# Side-chain changes in an antibody Fv against a Marfavirus NifU domain protein

The target was the NIF system FeS cluster assembly NifU N-terminal domain-containing protein from Marfavirus, or possibly one domain of it.

Target sequence: MKTVEIQRHIIAHVQVEVSNGYTQDLMIEVRGSTIFFRSRGKCTECNTMAAKAHAGKAINAAVALIPEMCDYERNEIGRLVLGLI

Starting Fv, with heavy (HC) and light (LC) chains each numbered sequentially: VH: EVQLVESGGGLVQPGGSLRLSCATSGYTFTSYVIHWMRQAPGKGLEWVAGIAPKFRLTSHNQRFMDRFTISVDKSTSTAYMQMNSLRAEDTAVYYCARLHVPYDNWAVKYFDVWGQGTLVTVSS VL: DIQMTQSPSSLSASVGDRVTITCRASQDIDDELNWYQQKPGKAPKLLIYYADRLQSGVPSRFSGSGSGTDYTLTISSLQPEDFATYYCQQIEATPFTFGQGTKVEIK

Folding the sequences together gives this model.
Amino acid sequence: MKTVEIQRHIIAHVQVEVSNGYTQDLMIEVRGSTIFFRSRGKCTECNTMAAKAHAGKAINAAVALIPEMCDYERNEIGRLVLGLI
Amino acid sequence: EVQLVESGGGLVQPGGSLRLSCATSGYTFTSYVIHWMRQAPGKGLEWVAGIAPKFRLTSHNQRFMDRFTISVDKSTSTAYMQMNSLRAEDTAVYYCARLHVPYDNWAVKYFDVWGQGTLVTVSS
Amino acid sequence: DIQMTQSPSSLSASVGDRVTITCRASQDIDDELNWYQQKPGKAPKLLIYYADRLQSGVPSRFSGSGSGTDYTLTISSLQPEDFATYYCQQIEATPFTFGQGTKVEIK
Repeated sequence: MKTVEIQRHIIAHVQVEVSNGYTQDLMIEVRGSTIFFRSRGKCTECNTMAAKAHAGKAINAAVALIPEMCDYERNEIGRLVLGLI
Repeated sequence: EVQLVESGGGLVQPGGSLRLSCATSGYTFTSYVIHWMRQAPGKGLEWVAGIAPKFRLTSHNQRFMDRFTISVDKSTSTAYMQMNSLRAEDTAVYYCARLHVPYDNWAVKYFDVWGQGTLVTVSS
Repeated sequence: DIQMTQSPSSLSASVGDRVTITCRASQDIDDELNWYQQKPGKAPKLLIYYADRLQSGVPSRFSGSGSGTDYTLTISSLQPEDFATYYCQQIEATPFTFGQGTKVEIK
């Protein structure tokens, strides 16, 4: 049996609002110092240190893979992720 | 009135399991992050794990490996912590607390409301 | 992990005394530091957040100061209800870590 060093790890599959009443699937994964965002076959990432240093600005840029996402949902992703990292 | 109420603590033998509940009321459940802290008798506070209910995003203290997992039920505004493979050193009062992350400055975050705590005793 | 070291571990004081508790972080935490009061059998209560901001309903005799790695909680005139244990907490990064606590006792 091997001892495994477990890195900090956050995963979610979410439905984010992109227009009135419509949603889009978004996957968010934090592995080590990297936050990954995936939707519709696209993937972006940002560094956790950069996200913290800029009050979530790097997260906002990374979620641009869903350009039709409303400002409220974009801000909530950044705000709530920072409450966990 | 904002309230967090923990329940599910009790006496359990080593190797056993417990599920803690954190029932919340008086606020929008999905607008805050919920974290669990613990405090062993006569000791200080230690962060265990957190969850953002809106997205079910979780963060865990690596110290506990995969023994403790957290979840939410949005329909009842309740967070849960499943504790498995319990050890004597897990004996503590377990608190849930909500983390406010202000909309105008995400760096200014703080635990503004705590539950009363629930005691978990792990002994043979 | 960011380690938080409080000083002193305990102190004895009289009502009316000025009390100062310090907290040192192992790295710069950008003022992301909170102070809590805890009485026996009770949950912690938030006093100060973001190093120097007073939580609603907390008496003005409590104040916080500091920056970088060095932070201070001050009670300007100790009252009977202030005998408790005080904790600092960094919230810059998970794992969120607490100081070991400072017990303030009656002299």

Nothing was measured; all structures and effects on binding were predicted by a model.

## HC tyrosine in place of Phe55 and methionine in place of Leu57

With these changes in CDR-H2, the predicted association with the target improved, and the mutant became the current lead. HC Tyr55 kept the phenylalanine's contacts with the target's Val14, Ile77 and Leu80, and added a hydrogen bond to Glu73, although HC Lys54 lost its salt bridge there. HC Met57 gave up target Ile10, stayed against Ala12 and reached Leu80, Val81 and Leu84 on the C-terminal helix. Either the hydroxyl or the flexible, unbranched chain may have helped.

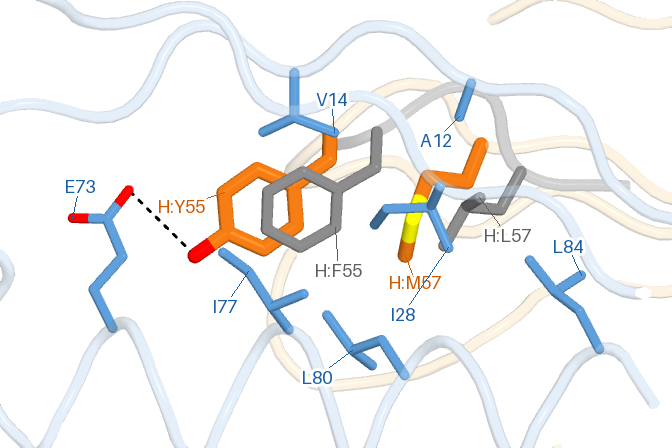
HC Tyr55 and Met57 (orange) replace Phe55 and Leu57 (gray) near target residues (blue) including Ala12, Val14, Glu73 and Leu80. Throughout, dashed lines are the polar contacts of just the one model drawn; the text follows the consensus of the predictions, so the two can differ.

## HC leucine in place of Thr58

In the presence of this leucine, modelled binding appeared unaffected, and the lead stood. Both side chains only grazed the target around Ile10 and Leu84, so the added hydrocarbon probably had little to cover.

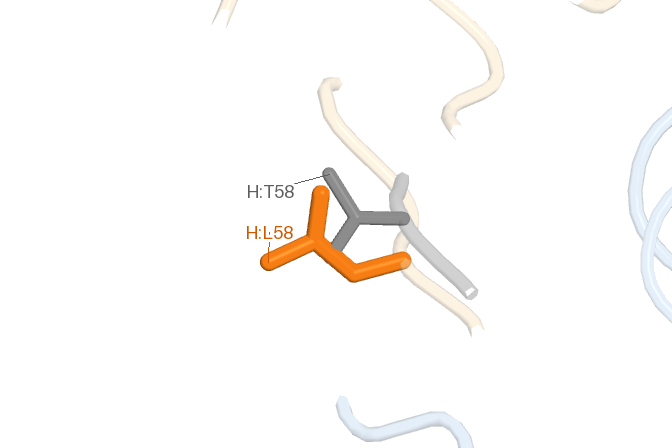
HC leucine in place of Thr58, with no target residue near enough to be drawn.

## HC isoleucine in place of Ala52

Predicted affinity with this isoleucine rose far above that of the current lead, which the mutant replaced. The alanine had reached only target Leu84, whereas the isoleucine also met Leu80 and Val81. Nearby, HC Met57 exchanged Leu80 for Ile28, and HC Lys54 regained its salt bridge. The larger aliphatic group plausibly filled spare room against the helix, burying more nonpolar surface.

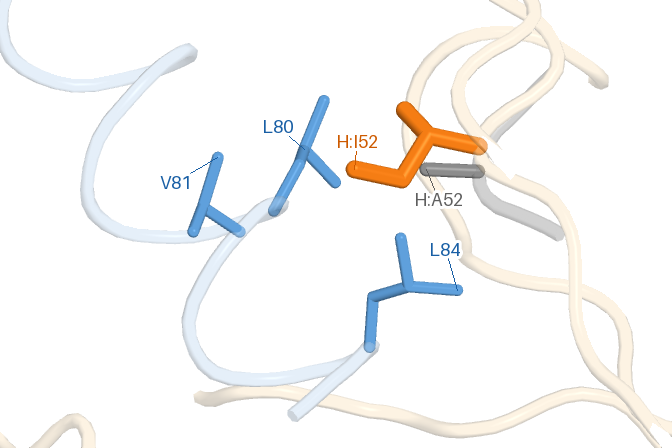
HC isoleucine in place of Ala52, beside target Leu80, Val81 and Leu84.

## LC proline in place of Ala93

With proline in CDR-L3, the computed association seemed to hold, and the lead was retained. Like alanine, it merely brushed target Arg8 and Ile85. A hydrogen bond from HC Ser59 to the backbone of target Leu84 disappeared without evident cost.

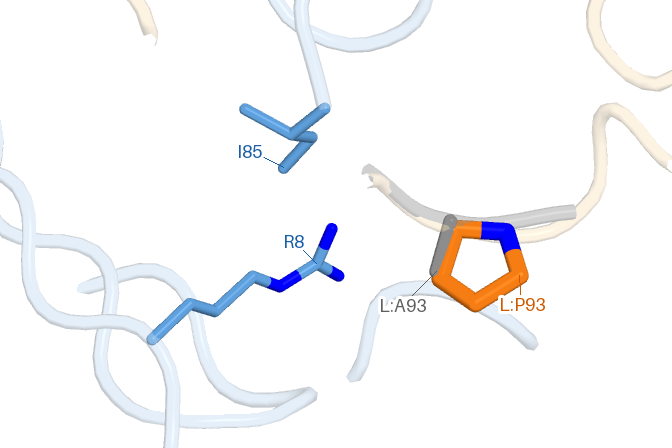
LC proline in place of Ala93, near target Arg8 and Ile85.

## HC isoleucine in place of Tyr55 and leucine in place of Asp104

In the presence of this pair, predicted binding was diminished, and neither change was kept. HC Ile55 still touched target Val14 and Ile77 but could not hydrogen-bond to Glu73. HC position 104 remained marginal, skimming target Ala55, which made the loss of tyrosine the likelier cause.

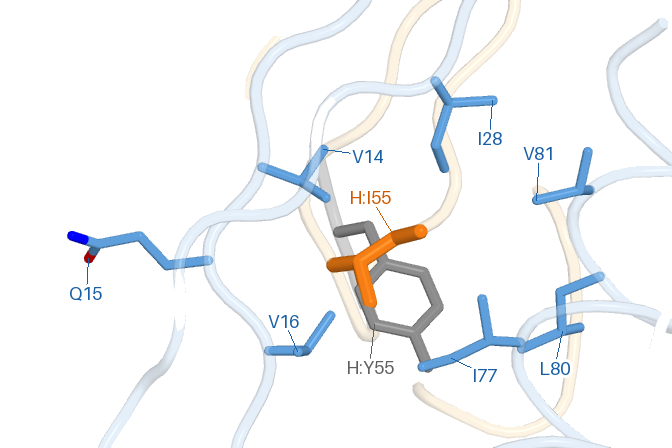
HC isoleucine in place of Tyr55, among target residues including Val14, Ile77 and Leu80.

## LC serine in place of Asp30 and leucine in place of Phe96

Expected affinity with these changes stayed level with the current lead, which remained in place. The aspartate had made glancing contact with target Met49, and the phenylalanine had rested against Ile85. Neither replacement touched the target steadily, suggesting that both contacts were dispensable.

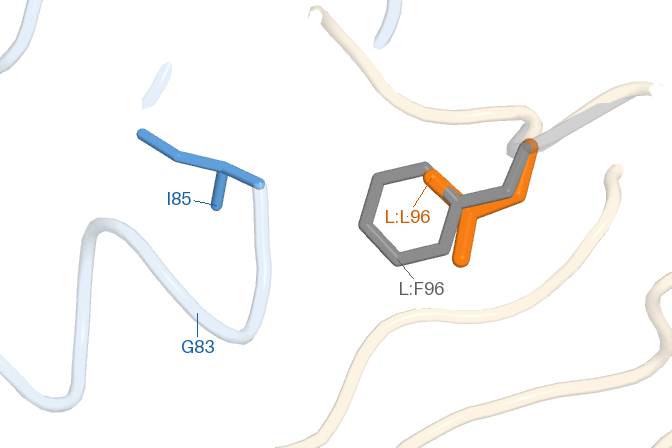
LC leucine in place of Phe96, with target Gly83 and Ile85.

## HC valine in place of Leu99 and LC valine in place of Ile91

With both valines, the modelled association improved, and this mutant became the lead. HC Val99 lay against target Gly83 as leucine had, while LC position 91 had no stable target contact before or after. The differences lay elsewhere: HC Tyr103 engaged target Glu76, and HC Trp106 traded Asn75 for Lys52. Smaller side chains may have let CDR-H3 settle differently, but neither could be credited alone.

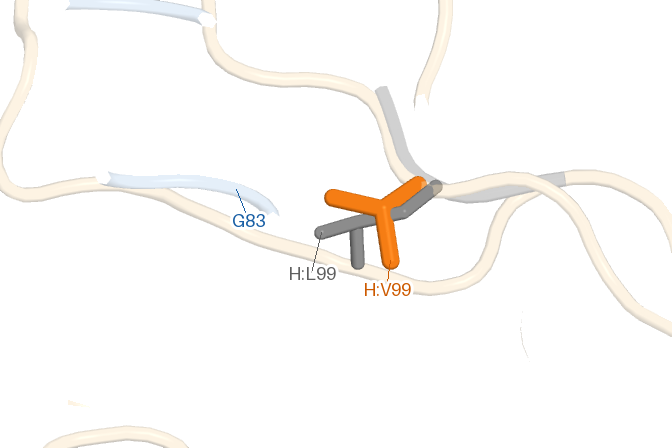
HC valine in place of Leu99, beside target Gly83.

## HC phenylalanine in place of Tyr55 and glutamine in place of Lys109

In the presence of these residues, computed binding appeared diminished, so the lead stood. HC Phe55 retained target Val14 and Ile77 but lost Glu73. HC Gln109 removed a positive charge near target Lys52 and hydrogen-bonded to the Leu82 backbone, while giving up Gly83. That seemingly favorable exchange may have been outweighed by the missing hydroxyl or by CDR-H3 contacts lost at target Glu76 and Lys52.

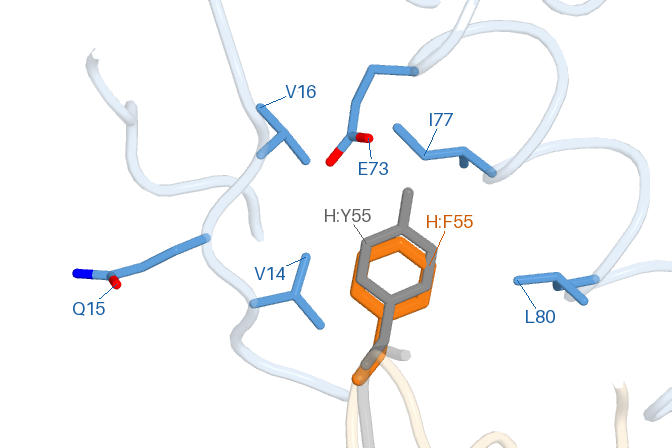
HC phenylalanine in place of Tyr55, near target Val14, Glu73 and Ile77.

## HC leucine in place of Met57 and LC tryptophan in place of Phe96

Predicted affinity with this pair fell far below that of the current lead, and both were discarded. HC Leu57 lost target Ile28 and lay toward Ile10 and Ile11. LC Trp96 added contacts with target Gly83 and Leu84 and a hydrogen bond to the Ile85 backbone, while HC Trp106 lost Lys52 and Ile59. Lost reach at one position or excess bulk at the other might have been responsible; the new contacts evidently did not compensate.

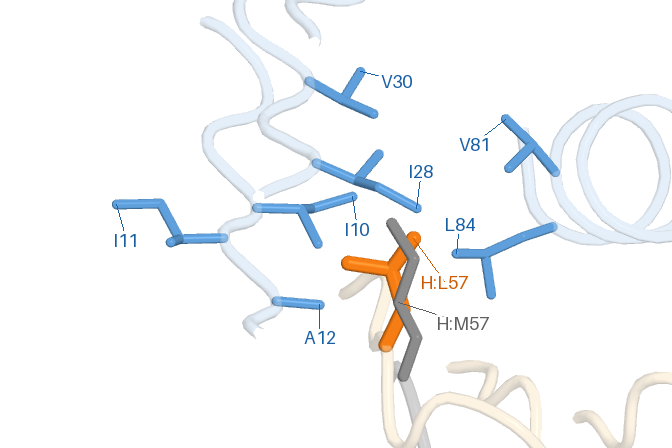
HC leucine in place of Met57, with target residues including Ile10, Ala12, Ile28 and Leu84.

## HC arginine in place of Lys54 and proline in place of Tyr55

With these adjacent changes, the predicted association deteriorated, leaving the lead unchanged. Where lysine had simply touched target Glu73, arginine formed a salt bridge and also bonded to the Gln15 backbone. Proline, however, kept none of the tyrosine's contacts. The pose shifted, parting HC Val33 from target Leu80 and Leu84 and breaking the hydrogen bond from HC His35 to the Gly83 backbone. Proline's constrained backbone may have reshaped the loop.

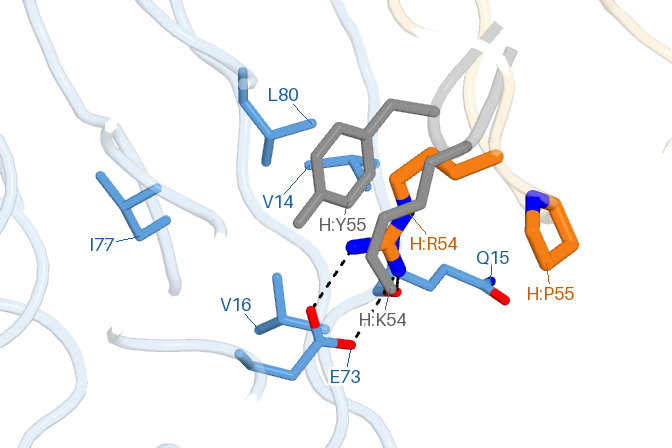
HC arginine and proline in place of Lys54 and Tyr55, near target Val14, Gln15, Glu73 and Leu80.

## HC proline in place of Ile52 and histidine in place of Tyr55

In the presence of this pair, modelled binding was greatly diminished, and the lead was kept. The mutant could not be placed reliably, so its contacts were unknown. It lacked both the isoleucine that had covered target Leu80, Val81 and Leu84 and the tyrosine that had linked Ile77 and Glu73.

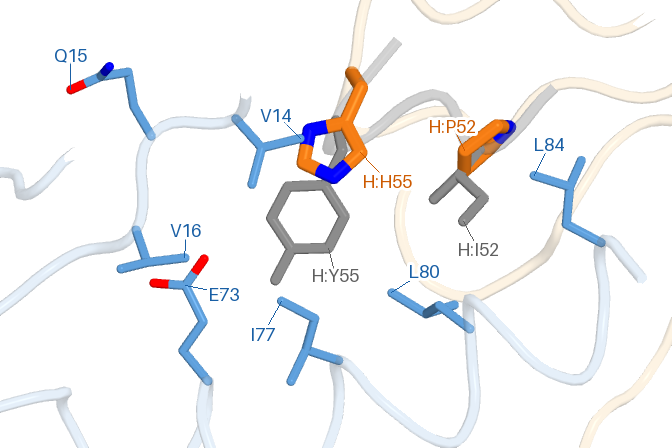
HC Pro52 and His55, laid onto the earlier design's pose, near target Glu73, Ile77, Leu80 and Leu84.

## HC tyrosine in place of Val99 and glutamate in place of Lys109

Computed affinity with these changes dropped far below that of the current lead, and neither was adopted. No dependable pose emerged. Both original residues had bordered target Gly83, where a large ring might have crowded the helix. Any attraction between the glutamate and target Lys52 could not be judged separately.

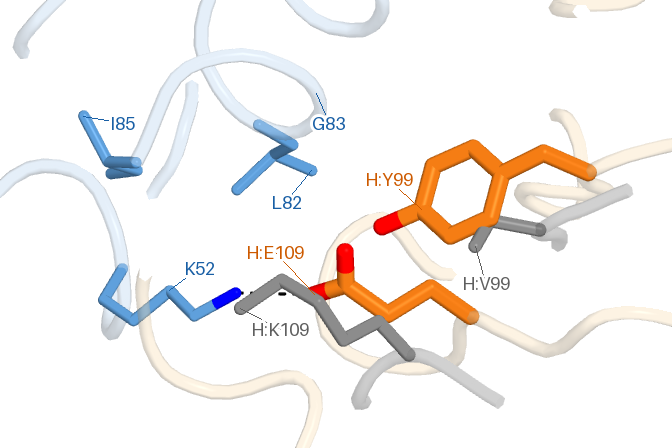
HC tyrosine and glutamate in place of Val99 and Lys109, with target Lys52, Leu82, Gly83 and Ile85.

## HC tryptophan in place of Tyr103 and LC tyrosine in place of Glu32

With these aromatic residues, the expected association deteriorated, and the lead stood. HC Trp103 still leaned on target Arg79 but lost the tyrosine's hydrogen bonds to it and to Glu76. LC Tyr32 touched target Lys52 without the glutamate's salt bridge. Each change removed polar pairing, and either could have accounted for the decline.

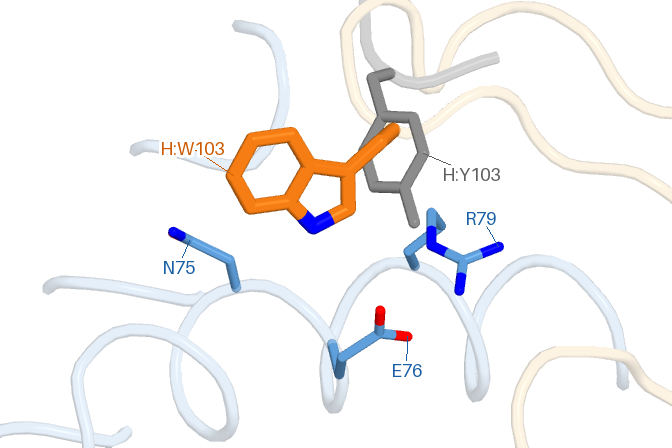
HC tryptophan in place of Tyr103, near target Asn75, Glu76 and Arg79.

## LC serine in place of Thr94

In the presence of serine, predicted binding appeared unaffected, and the lead kept its threonine. Serine preserved the hydrogen bond to target Arg8 and the backbone pairing with Ile85, so the methyl group apparently mattered little.

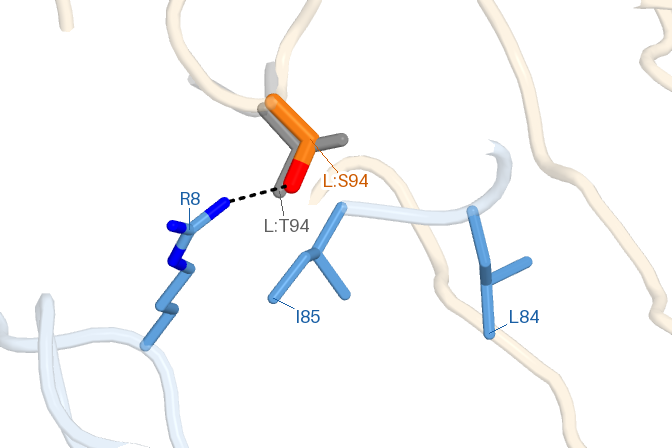
LC serine in place of Thr94, with target Arg8, Leu84 and Ile85.

## HC phenylalanine in place of Trp106 and LC serine in place of Glu92

Modelled affinity with this pair showed no clear departure from the current lead, which was retained. The smaller ring touched the same target residues, including Ala55, Gly56, Ile59, Gly78 and Leu82. LC Ser92 lost a salt bridge to target Lys52 but kept the backbone hydrogen bond. Neither the indole nor this charge seemed essential.

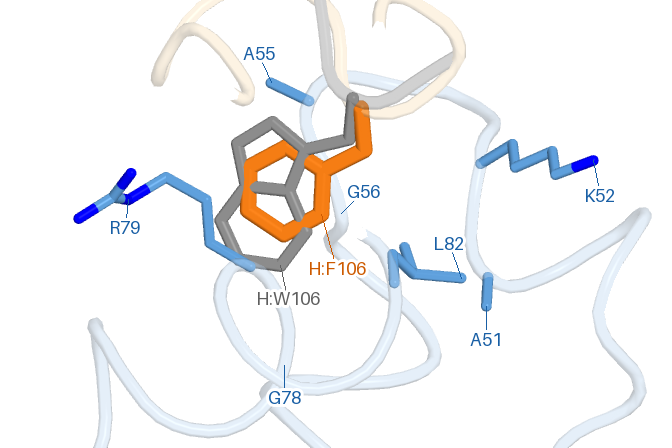
HC phenylalanine in place of Trp106, among target residues including Ala55, Gly56, Gly78 and Leu82.

## What the predictions favored

The best design carried HC Ile52, Tyr55, Met57 and Val99 with LC Val91. It had a confidently modelled interface and was predicted to bind far better than the starting Fv.

Final sequence: VH: EVQLVESGGGLVQPGGSLRLSCATSGYTFTSYVIHWMRQAPGKGLEWVAGIIPKYRMTSHNQRFMDRFTISVDKSTSTAYMQMNSLRAEDTAVYYCARVHVPYDNWAVKYFDVWGQGTLVTVSS VL: DIQMTQSPSSLSASVGDRVTITCRASQDIDDELNWYQQKPGKAPKLLIYYADRLQSGVPSRFSGSGSGTDYTLTISSLQPEDFATYYCQQVEATPFTFGQGTKVEIK

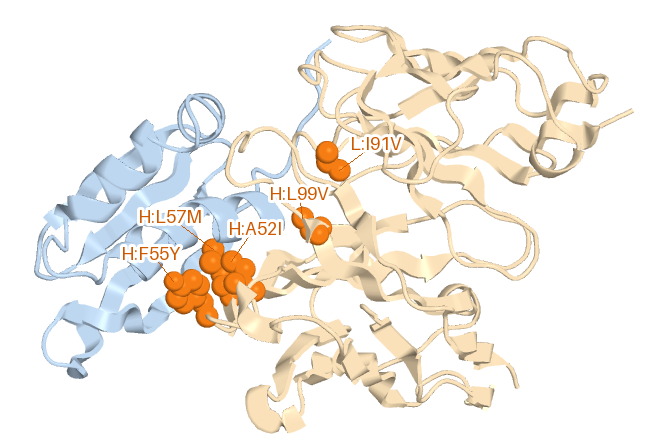
The final complex, with the target pale blue, the binder pale orange and side chains differing from the start as orange spheres.

The predictions favored close nonpolar coverage of the target's C-terminal helix and neighboring strands. The clearest case was isoleucine at HC 52, against Leu80, Val81 and Leu84. Methionine at HC 57 extended this coverage to Ala12 and Ile28. Tyrosine at HC 55 combined a ring for Val14 and Ile77 with a hydroxyl for Glu73; every mutant that replaced it fared worse, though each carried a second change. A compact residue seemed to suit HC 99 at Gly83, whose backbone bonded to HC His35, and either aromatic tried served at HC 106.

At the polar margins, the predictions favored keeping HC Tyr103 for target Glu76 and Arg79, LC Glu32 for Lys52, and a small hydroxyl residue at LC 94 for Arg8. Changes at HC 58 and LC 93 offered little. Subject to the same uncertainty about paired changes, the features to avoid were proline at HC 52 or 55, bulky rings at HC 99 or LC 96, and exchanging hydrogen bonds or salt bridges for a larger aromatic surface.